# Mutating a minibinder against phytanoyl-CoA dioxygenase

The target was phytanoyl-CoA dioxygenase (PhyH) from Alphaproteobacteria.

Target sequence: MLGEACRPVRAILFDKTAATNWALGWHQDRTIAVKERISVDGFETWSVKSGMQHVEPPFALLSGMVTLRVHIDPVPAGNAPLLIAPGSHELGRIAEENLKDVVRRCGTIACLADPGDIWLYATPILHASDAATVPMHRRVLQVDFAVGELPGGLEWLGV

Starting binder sequence: MEEDRIIKLTPDGKRLMDIRLGNSFSSEKKALLKAMAKFNAGEDLEKTIKEIVEILLRVLKKEQ

Predicted starting complex, target first:
Amino acid sequence: MLGEACRPVRAILFDKTAATNWALGWHQDRTIAVKERISVDGFETWSVKSGMQHVEPPFALLSGMVTLRVHIDPVPAGNAPLLIAPGSHELGRIAEENLKDVVRRCGTIACLADPGDIWLYATPILHASDAATVPMHRRVLQVDFAVGELPGGLEWLGV
Amino acid sequence: MEEDRIIKLTPDGKRLMDIRLGNSFSSEKKALLKAMAKFNAGEDLEKTIKEIVEILLRVLKKEQ
Repeated sequence: MLGEACRPVRAILFDKTAATNWALGWHQDRTIAVKERISVDGFETWSVKSGMQHVEPPFALLSGMVTLRVHIDPVPAGNAPLLIAPGSHELGRIAEENLKDVVRRCGTIACLADPGDIWLYATPILHASDAATVPMHRRVLQVDFAVGELPGGLEWLGV
Repeated sequence: MEEDRIIKLTPDGKRLMDIRLGNSFSSEKKALLKAMAKFNAGEDLEKTIKEIVEILLRVLKKEQ
């Protein structure tokens, strides 16, 4: 997959509770986290989330990444499992107007999990989640992995 | 228990699926469950997350 030089480059803790029980529509992850903002060609759409710098890199960079999700709480069918569209990661950046058609063509898989189960997928895969029908703590740790240095003095935020 | 079902990327990278830890990952699973118990007990959150991330790194490297 990535080889022995792979390393964690971002970790995100998701927690759905009764207060944060949002559905999240189909999308591709589009950003990476970096230590500081530096202007580099092809790295655009800067934002700050939770005090951390995020930027949209060239899509080819995202295509070389993988994501692992570990489930801290149980995720049965009725408790908002991650939905993925298998193979969608091979289609490049998917325009918003094409998302529904791409999902229809790819099909969907619900990523059910017991605590400690790990899902591994290509970082740009289309994914979504529904609101949980019985909201309680549903914590998932998402970790993105990549290989290589960023150009132009940019540095991965890391973990 | 159920047979360990690990569905990796095909050689052409077309599909990724669930990694359920089986016998070849028994030490990683034990370490992961222990770190998750610390997390659930409210121990140092940042340190515990880093422990989990390091376990995930070992799992990813073994999958190659």

All structures and binding outcomes described here were computed, and none was checked by experiment.

Round 1. Phe39Leu + Val53Ser left predicted affinity about level with the starting design. In the binder's first helix, Phe39 had rested against target Leu13, Ile72 and Arg139, whereas the smaller leucine reached only Ile72. In the second helix, Val53 had met target Pro8, Val143 and Val159, and serine kept only Val143. The lost packing carried no evident net cost, and the starting sequence remained the working design.

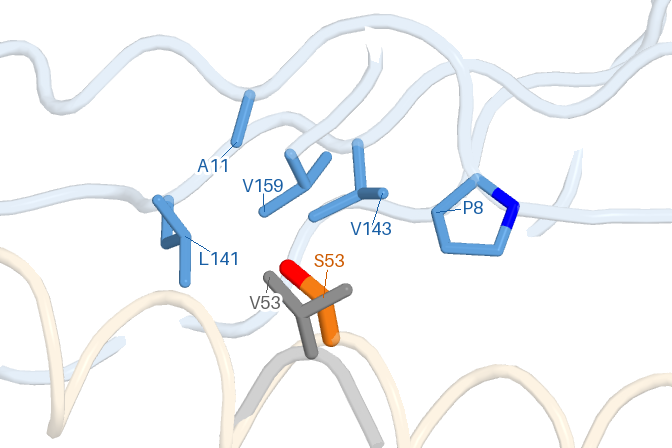
Val53Ser beside target Pro8, Ala11, Leu141, Val143 and Val159, with the old side chain in gray, the new one in orange and target residues in blue. Each close-up shows one of several predicted models, with close polar atoms joined by dashes; a bond that most other predictions lack is treated as absent in the text.

Round 2. Thr10Asp made no appreciable difference to predicted binding. Neither residue held a lasting contact with the target from this binder loop. A close approach between two negative charges, binder Asp18 and target Asp117, disappeared without apparent benefit. The mutation was set aside.

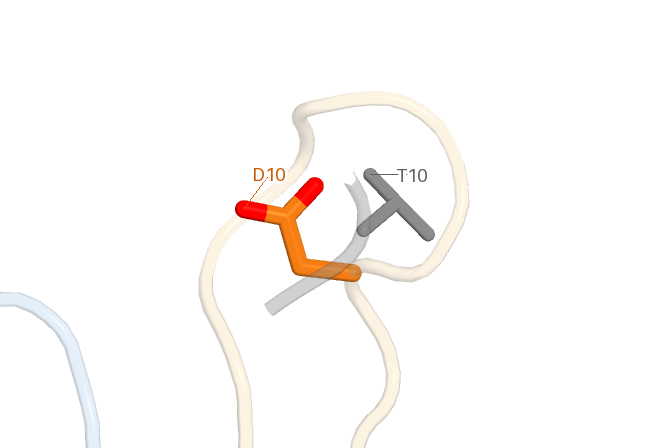
Thr10Asp, with no target residue near enough to be drawn.

Round 3. Thr10Asp + Glu63Leu was predicted to bind more tightly. Asp10 again stayed clear of the target. Near the end of the second helix, Glu63 had lain against target Met1, while leucine only grazed target Leu120. Since Thr10Asp alone had been neutral, the gain pointed to Glu63Leu, by itself or in concert with Asp10. Removing a charge beside nonpolar target residues may have mattered more than the faint new contact. Both mutations entered the working design.

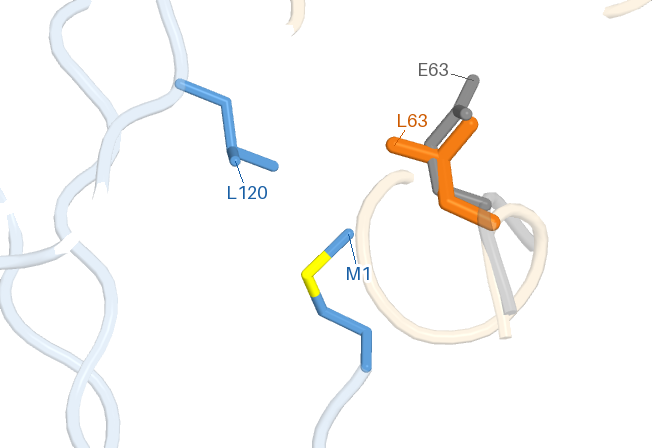
Glu63Leu with target Met1 and Leu120.

Round 4. Leu21Val + Phe39Val performed on a par with the working design in silico. Shortening the binder's loop residue 21 removed its contact with target Ile118, and Val39 gave up target Leu13 and Ile72, merely brushing Arg139. The binder shifted, losing the backbone hydrogen bond from its Met17 to target Leu120 and the contact of its Met36 with target Pro115. Binder Leu45 and Ile49 now covered target Leu13, which may have compensated. Neither mutation was kept.

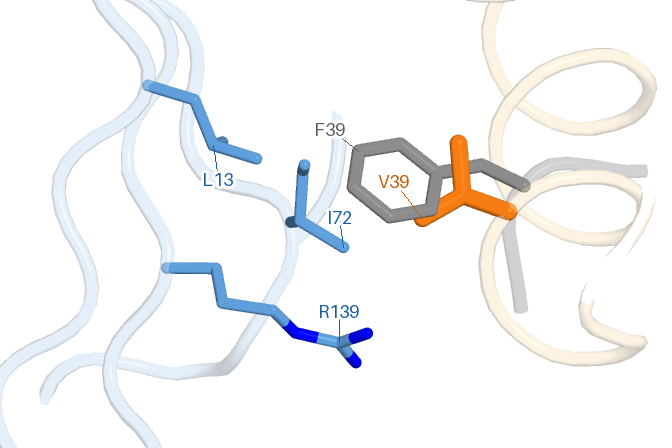
Phe39Val with target Leu13, Ile72 and Arg139.

Round 5. With Leu21Tyr, predicted affinity was essentially unchanged. Leucine had packed against target Ile118, but the bulkier ring only skimmed that residue and Gly116. As the binder repositioned, its Met17 and Ile19 lost contacts with target Leu120 and its Asp18 left target Trp119, while its Leu9 found target Ile84. The working design retained leucine.

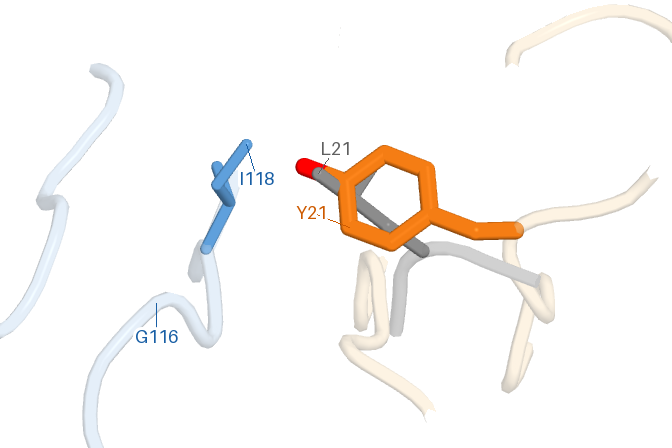
Leu21Tyr near target Gly116 and Ile118.

Round 6. Leu21Phe brought neither a predicted gain nor a loss. Phenylalanine gave up target Ile118 and found no stable partner, and binder Met17, Asp18 and Ile19 lost the same contacts as in round 5. With valine, tyrosine and phenylalanine all tolerated, the packing at position 21 appeared dispensable. The mutation was not carried forward.

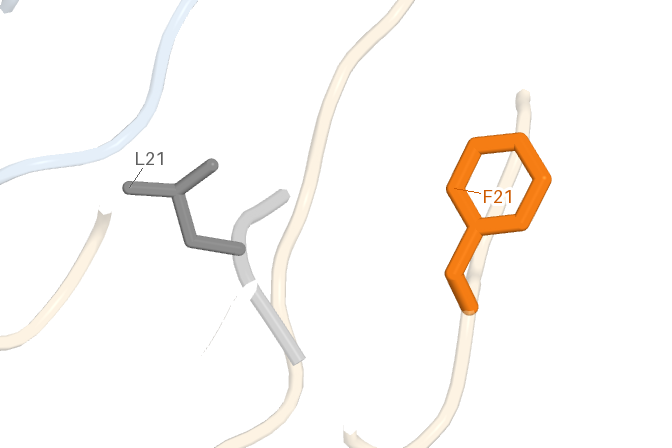
Leu21Phe, with the old binder laid onto the new pose and no target residue close enough to draw.

Round 7. Asp12Tyr + Gly13Tyr was predicted to bind about as well as the working design. Both original loop residues had made glancing contact with target Glu90, and Gly13 also with target His89. Neither tyrosine settled on the target, so the added aromatic surface went unused. The binder moved and its Leu21 came away from target Ile118. The pair was dropped.

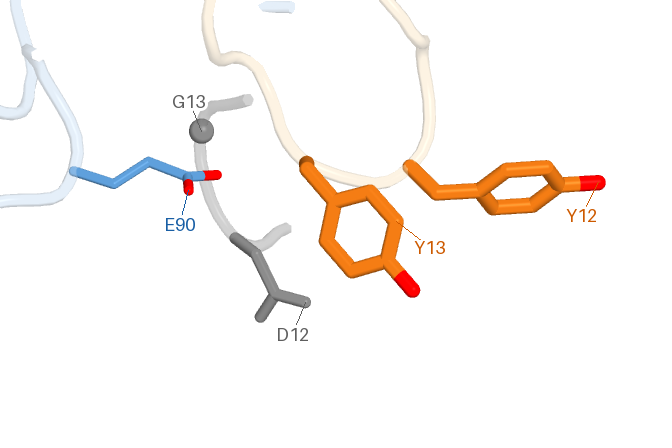
Asp12Tyr + Gly13Tyr near target Glu90, with the old binder superimposed on the new pose.

Round 8. Met36Leu had no clear effect on predicted affinity. From the first helix, the flexible methionine had lain across target Ile72, Pro115 and Gly116. The shorter, branched leucine made only light contact with target Val70, His71, Ile72 and Gly116, while binder Arg20 gained packing against target Asp117. A looser fit here seemed tolerable, but methionine stayed.

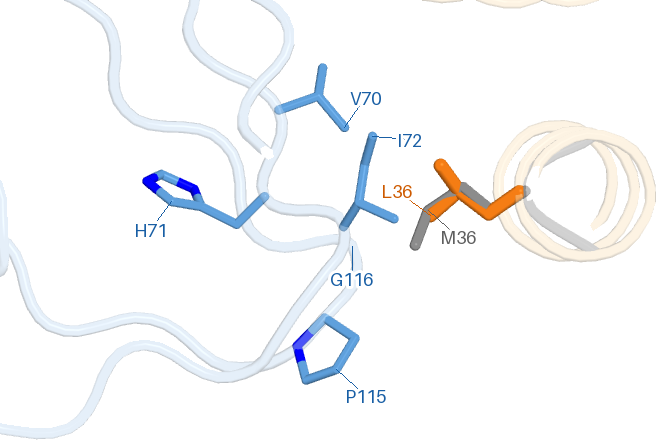
Met36Leu among target Val70, His71, Ile72, Pro115 and Gly116.

Round 9. Val53Ser produced a large predicted gain. Serine touched the same target residues as valine, Pro8, Val143 and Val159, so the local contacts did not explain the result. Elsewhere, binder Leu9 gained target Ile109 and Trp119, and binder Arg15 formed a hydrogen bond to the backbone of target Ser63. A less hydrophobic residue may have let the binder seat differently. The same mutation had shown no benefit alongside Phe39Leu in the starting sequence, suggesting that its value depended on context. Ser53 joined the working design.

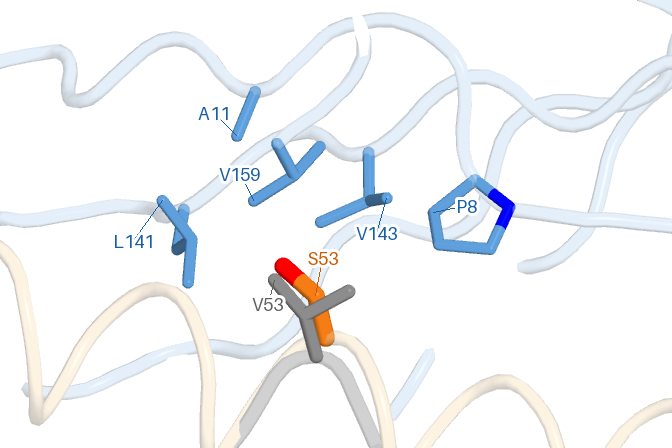
Val53Ser facing target Pro8, Ala11, Leu141, Val143 and Val159.

Round 10. Ser53Asp was predicted to diminish binding sharply. Serine had sat against target Pro8, Val143 and Val159, but the variant could not be placed reliably on the target, leaving its contacts unknown. A likely reason was the cost of stripping water from a carboxylate on a nonpolar patch. Serine was retained.

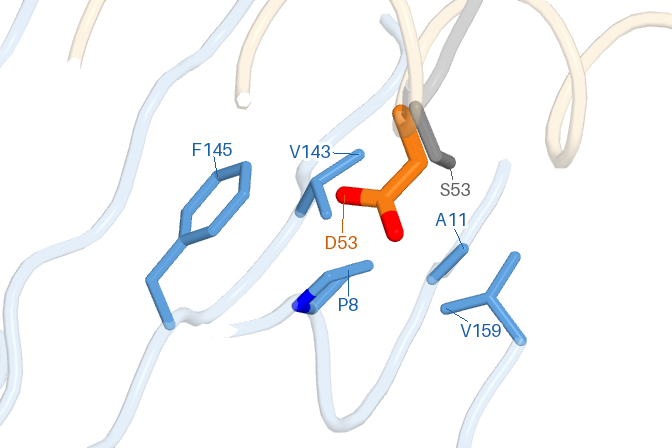
Ser53Asp, with the variant laid onto the earlier design's pose, near target Pro8, Ala11, Val143, Phe145 and Val159.

Round 11. Leu33Asp + Phe39Leu outperformed the working design in silico. Position 33 in the first helix had no persistent target contact before or after. Leu39 kept target Ile72 but lost the ring's contacts with Leu13 and Arg139. Binder Gln64 gained a hydrogen bond to the backbone of target Leu2, and binder Met36 left target Pro115. Aspartate may have suited a position outside the interface, but the contacts gave no clear explanation and neither mutation was tested alone. Both were adopted.

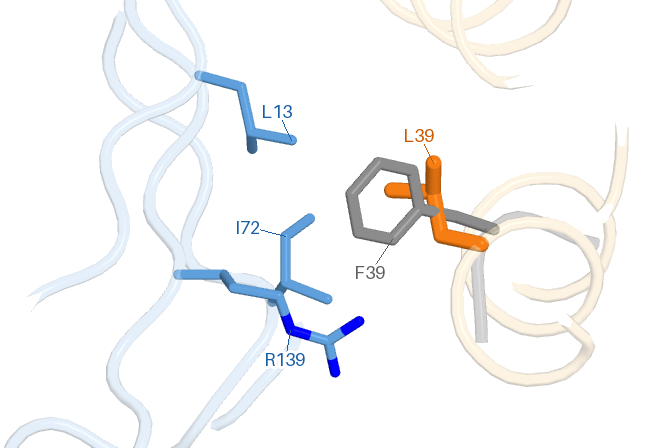
Phe39Leu beside target Leu13, Ile72 and Arg139.

Round 12. Leu16Tyr was predicted to bind more weakly. From the binder's second strand, leucine had nestled among target Ile84, Pro86, Tyr121 and Ile125. Tyrosine kept Pro86 and Tyr121 but lost both isoleucines, suggesting that a long, flat ring with a polar tip fitted this hydrophobic patch less well. Binder Met36 regained target Pro115 without making up the difference. Leucine stayed.

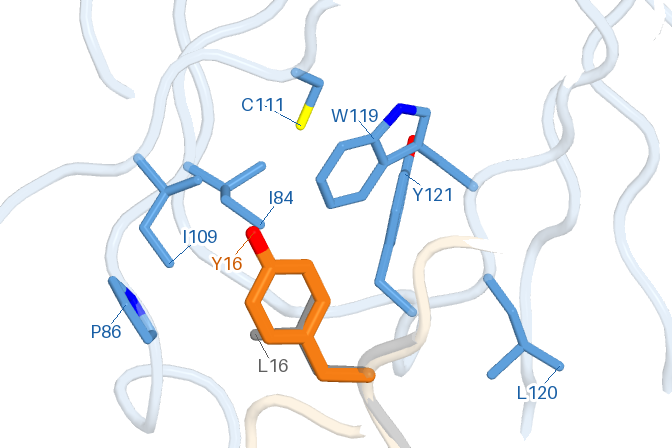
Leu16Tyr with target residues including Ile84, Pro86, Trp119 and Tyr121.

Round 13. After Leu32Met, predicted affinity held roughly steady. Leucine in the first helix had contacted target Val70 and Gly116, and methionine kept only Val70, while binder Met36 picked up target Pro115. Either nonpolar side chain seemed adequate for covering Val70. The working design did not change.

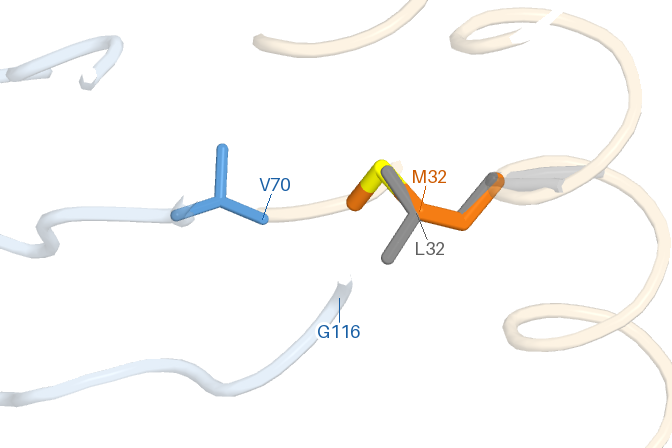
Leu32Met next to target Val70 and Gly116.

Round 14. Ser53Thr roughly matched the working design in silico. Serine now lay against target Val143 and Val159, whereas threonine met Pro8 and Val159, and binder Leu56 lost target Phe145. Threonine is close to valine in shape, so its tolerance suggested that an uncharged hydroxyl mattered here more than small size alone. Serine was kept.

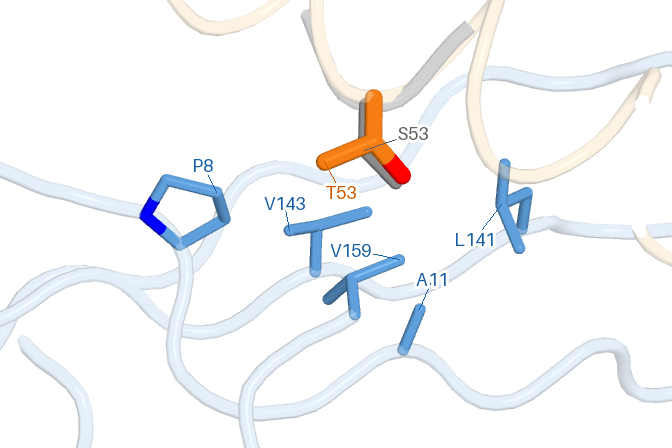
Ser53Thr among target Pro8, Ala11, Leu141, Val143 and Val159.

Round 15. Arg15Met left predicted binding much the same. This binder loop residue lost its hydrogen bond to the backbone of target Ser63 but gained packing against target Val66 and His89. Its packing and backbone hydrogen bond with target Ala122 survived. Among other adjustments, binder Leu16 traded target Tyr121 and Ile125 for Trp119, and binder Leu60 lost target Val66. The exchanges appeared to balance, and arginine remained.

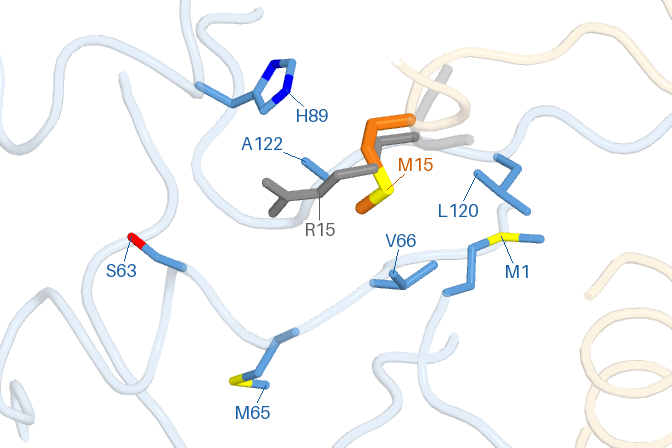
Arg15Met with target residues including Ser63, Val66, His89 and Ala122.

Round 16. Arg15Pro + Met36Leu caused a large decrease in predicted affinity. Pro15 lay against target Met1 and Leu120 and made neither of arginine's hydrogen bonds, to target Ser63 and Ala122. Leu36 only brushed target His71, Ile72 and Gly116, where methionine had packed against the last two. Binder Leu9 also lost target Ile109 and Trp119, and binder Asp18 approached the like-charged target Asp117. Proline has no amide hydrogen to donate in backbone pairing, and Met36Leu had been neutral in an earlier design, so Arg15Pro was the likelier cause, though it was not tested alone. Both were rejected.

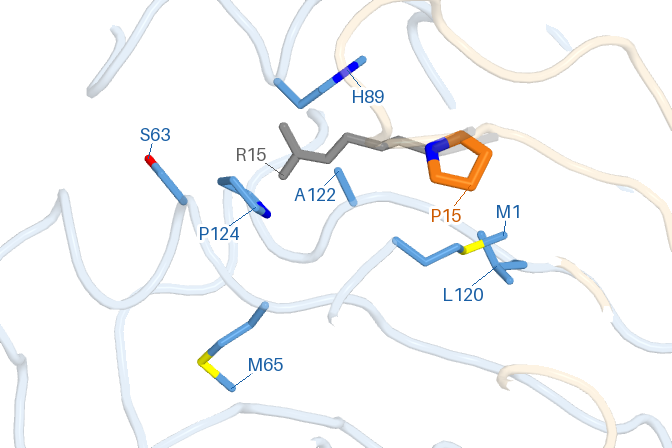
Arg15Pro with target residues including Met1, Ser63, Leu120 and Ala122.

Round 17. Leu9Ala + Asp18Lys underperformed the working design in silico. The binder's loop residue Leu9 had covered target Ile109 and Trp119, while alanine scarcely reached Pro86 and Ile109. On the second strand, Lys18 kept aspartate's contact with target Trp119 and added a salt bridge to Asp117 and a hydrogen bond to the backbone of Leu112. Binder Arg15 lost its bond to target Ser63, and binder Leu16 left target Tyr121 and Ile125. Lost hydrophobic packing may have outweighed the new polar contacts, but the two mutations' effects could not be separated. Neither was kept.

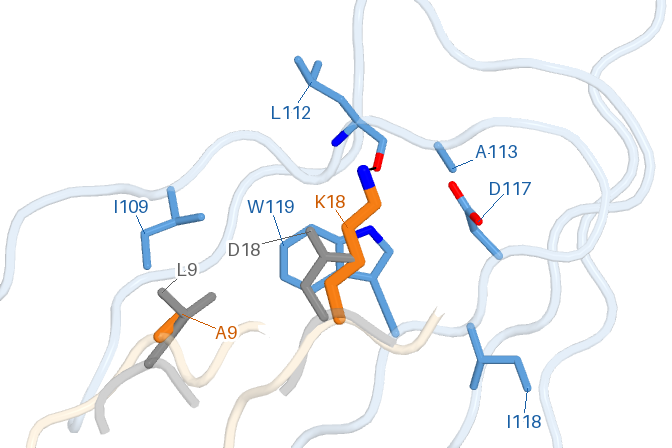
Leu9Ala + Asp18Lys with target residues including Ile109, Leu112, Asp117 and Trp119.

The best design overall came from round 11. It carried Thr10Asp + Leu33Asp + Phe39Leu + Val53Ser + Glu63Leu, had a confidently modelled interface, and was predicted to bind far more tightly than the start.

Final binder sequence: MEEDRIIKLDPDGKRLMDIRLGNSFSSEKKALDKAMAKLNAGEDLEKTIKEISEILLRVLKKLQ

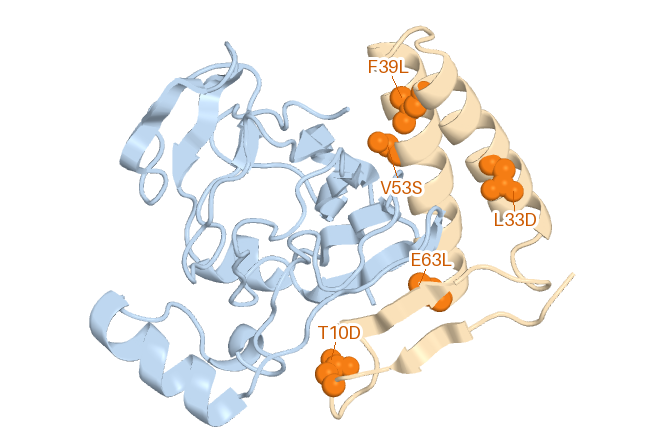
The whole final complex, with the target in pale blue, the binder in pale orange and the side chains that differ from the start as orange spheres.

The predictions favored a binder that paired its backbone with a target strand, through binder residues 15, 17 and 19 and target Ala122, Leu120 and Ile118, although the middle bond could be lost without evident cost. Arginine or methionine served at position 15. Alongside, binder Leu16 fitted the hydrophobic patch around target Ile84 and Tyr121, binder Leu9 covered target Ile109 and Trp119, and binder Arg5 and Arg20 offered positive charge to target Asp117.

On the helices, the favored design used mainly aliphatic side chains: binder Leu32, Met36 and Leu39 around target Val70 and Ile72, binder Ile49 and Ile52 on target Leu141, and binder Leu56, Leu57 and Leu60 around target Phe145. Those last five were never varied, so their role rested on modelled contacts alone. Binder position 53 did best with serine or threonine, and leucine appeared preferable to glutamate at 63, while positions 12, 13, 21 and 39 tolerated change. The predictions argued against aspartate at 53 and tyrosine at 16 and, from paired mutations only, against proline at 15 and the combination of alanine at 9 with lysine at 18.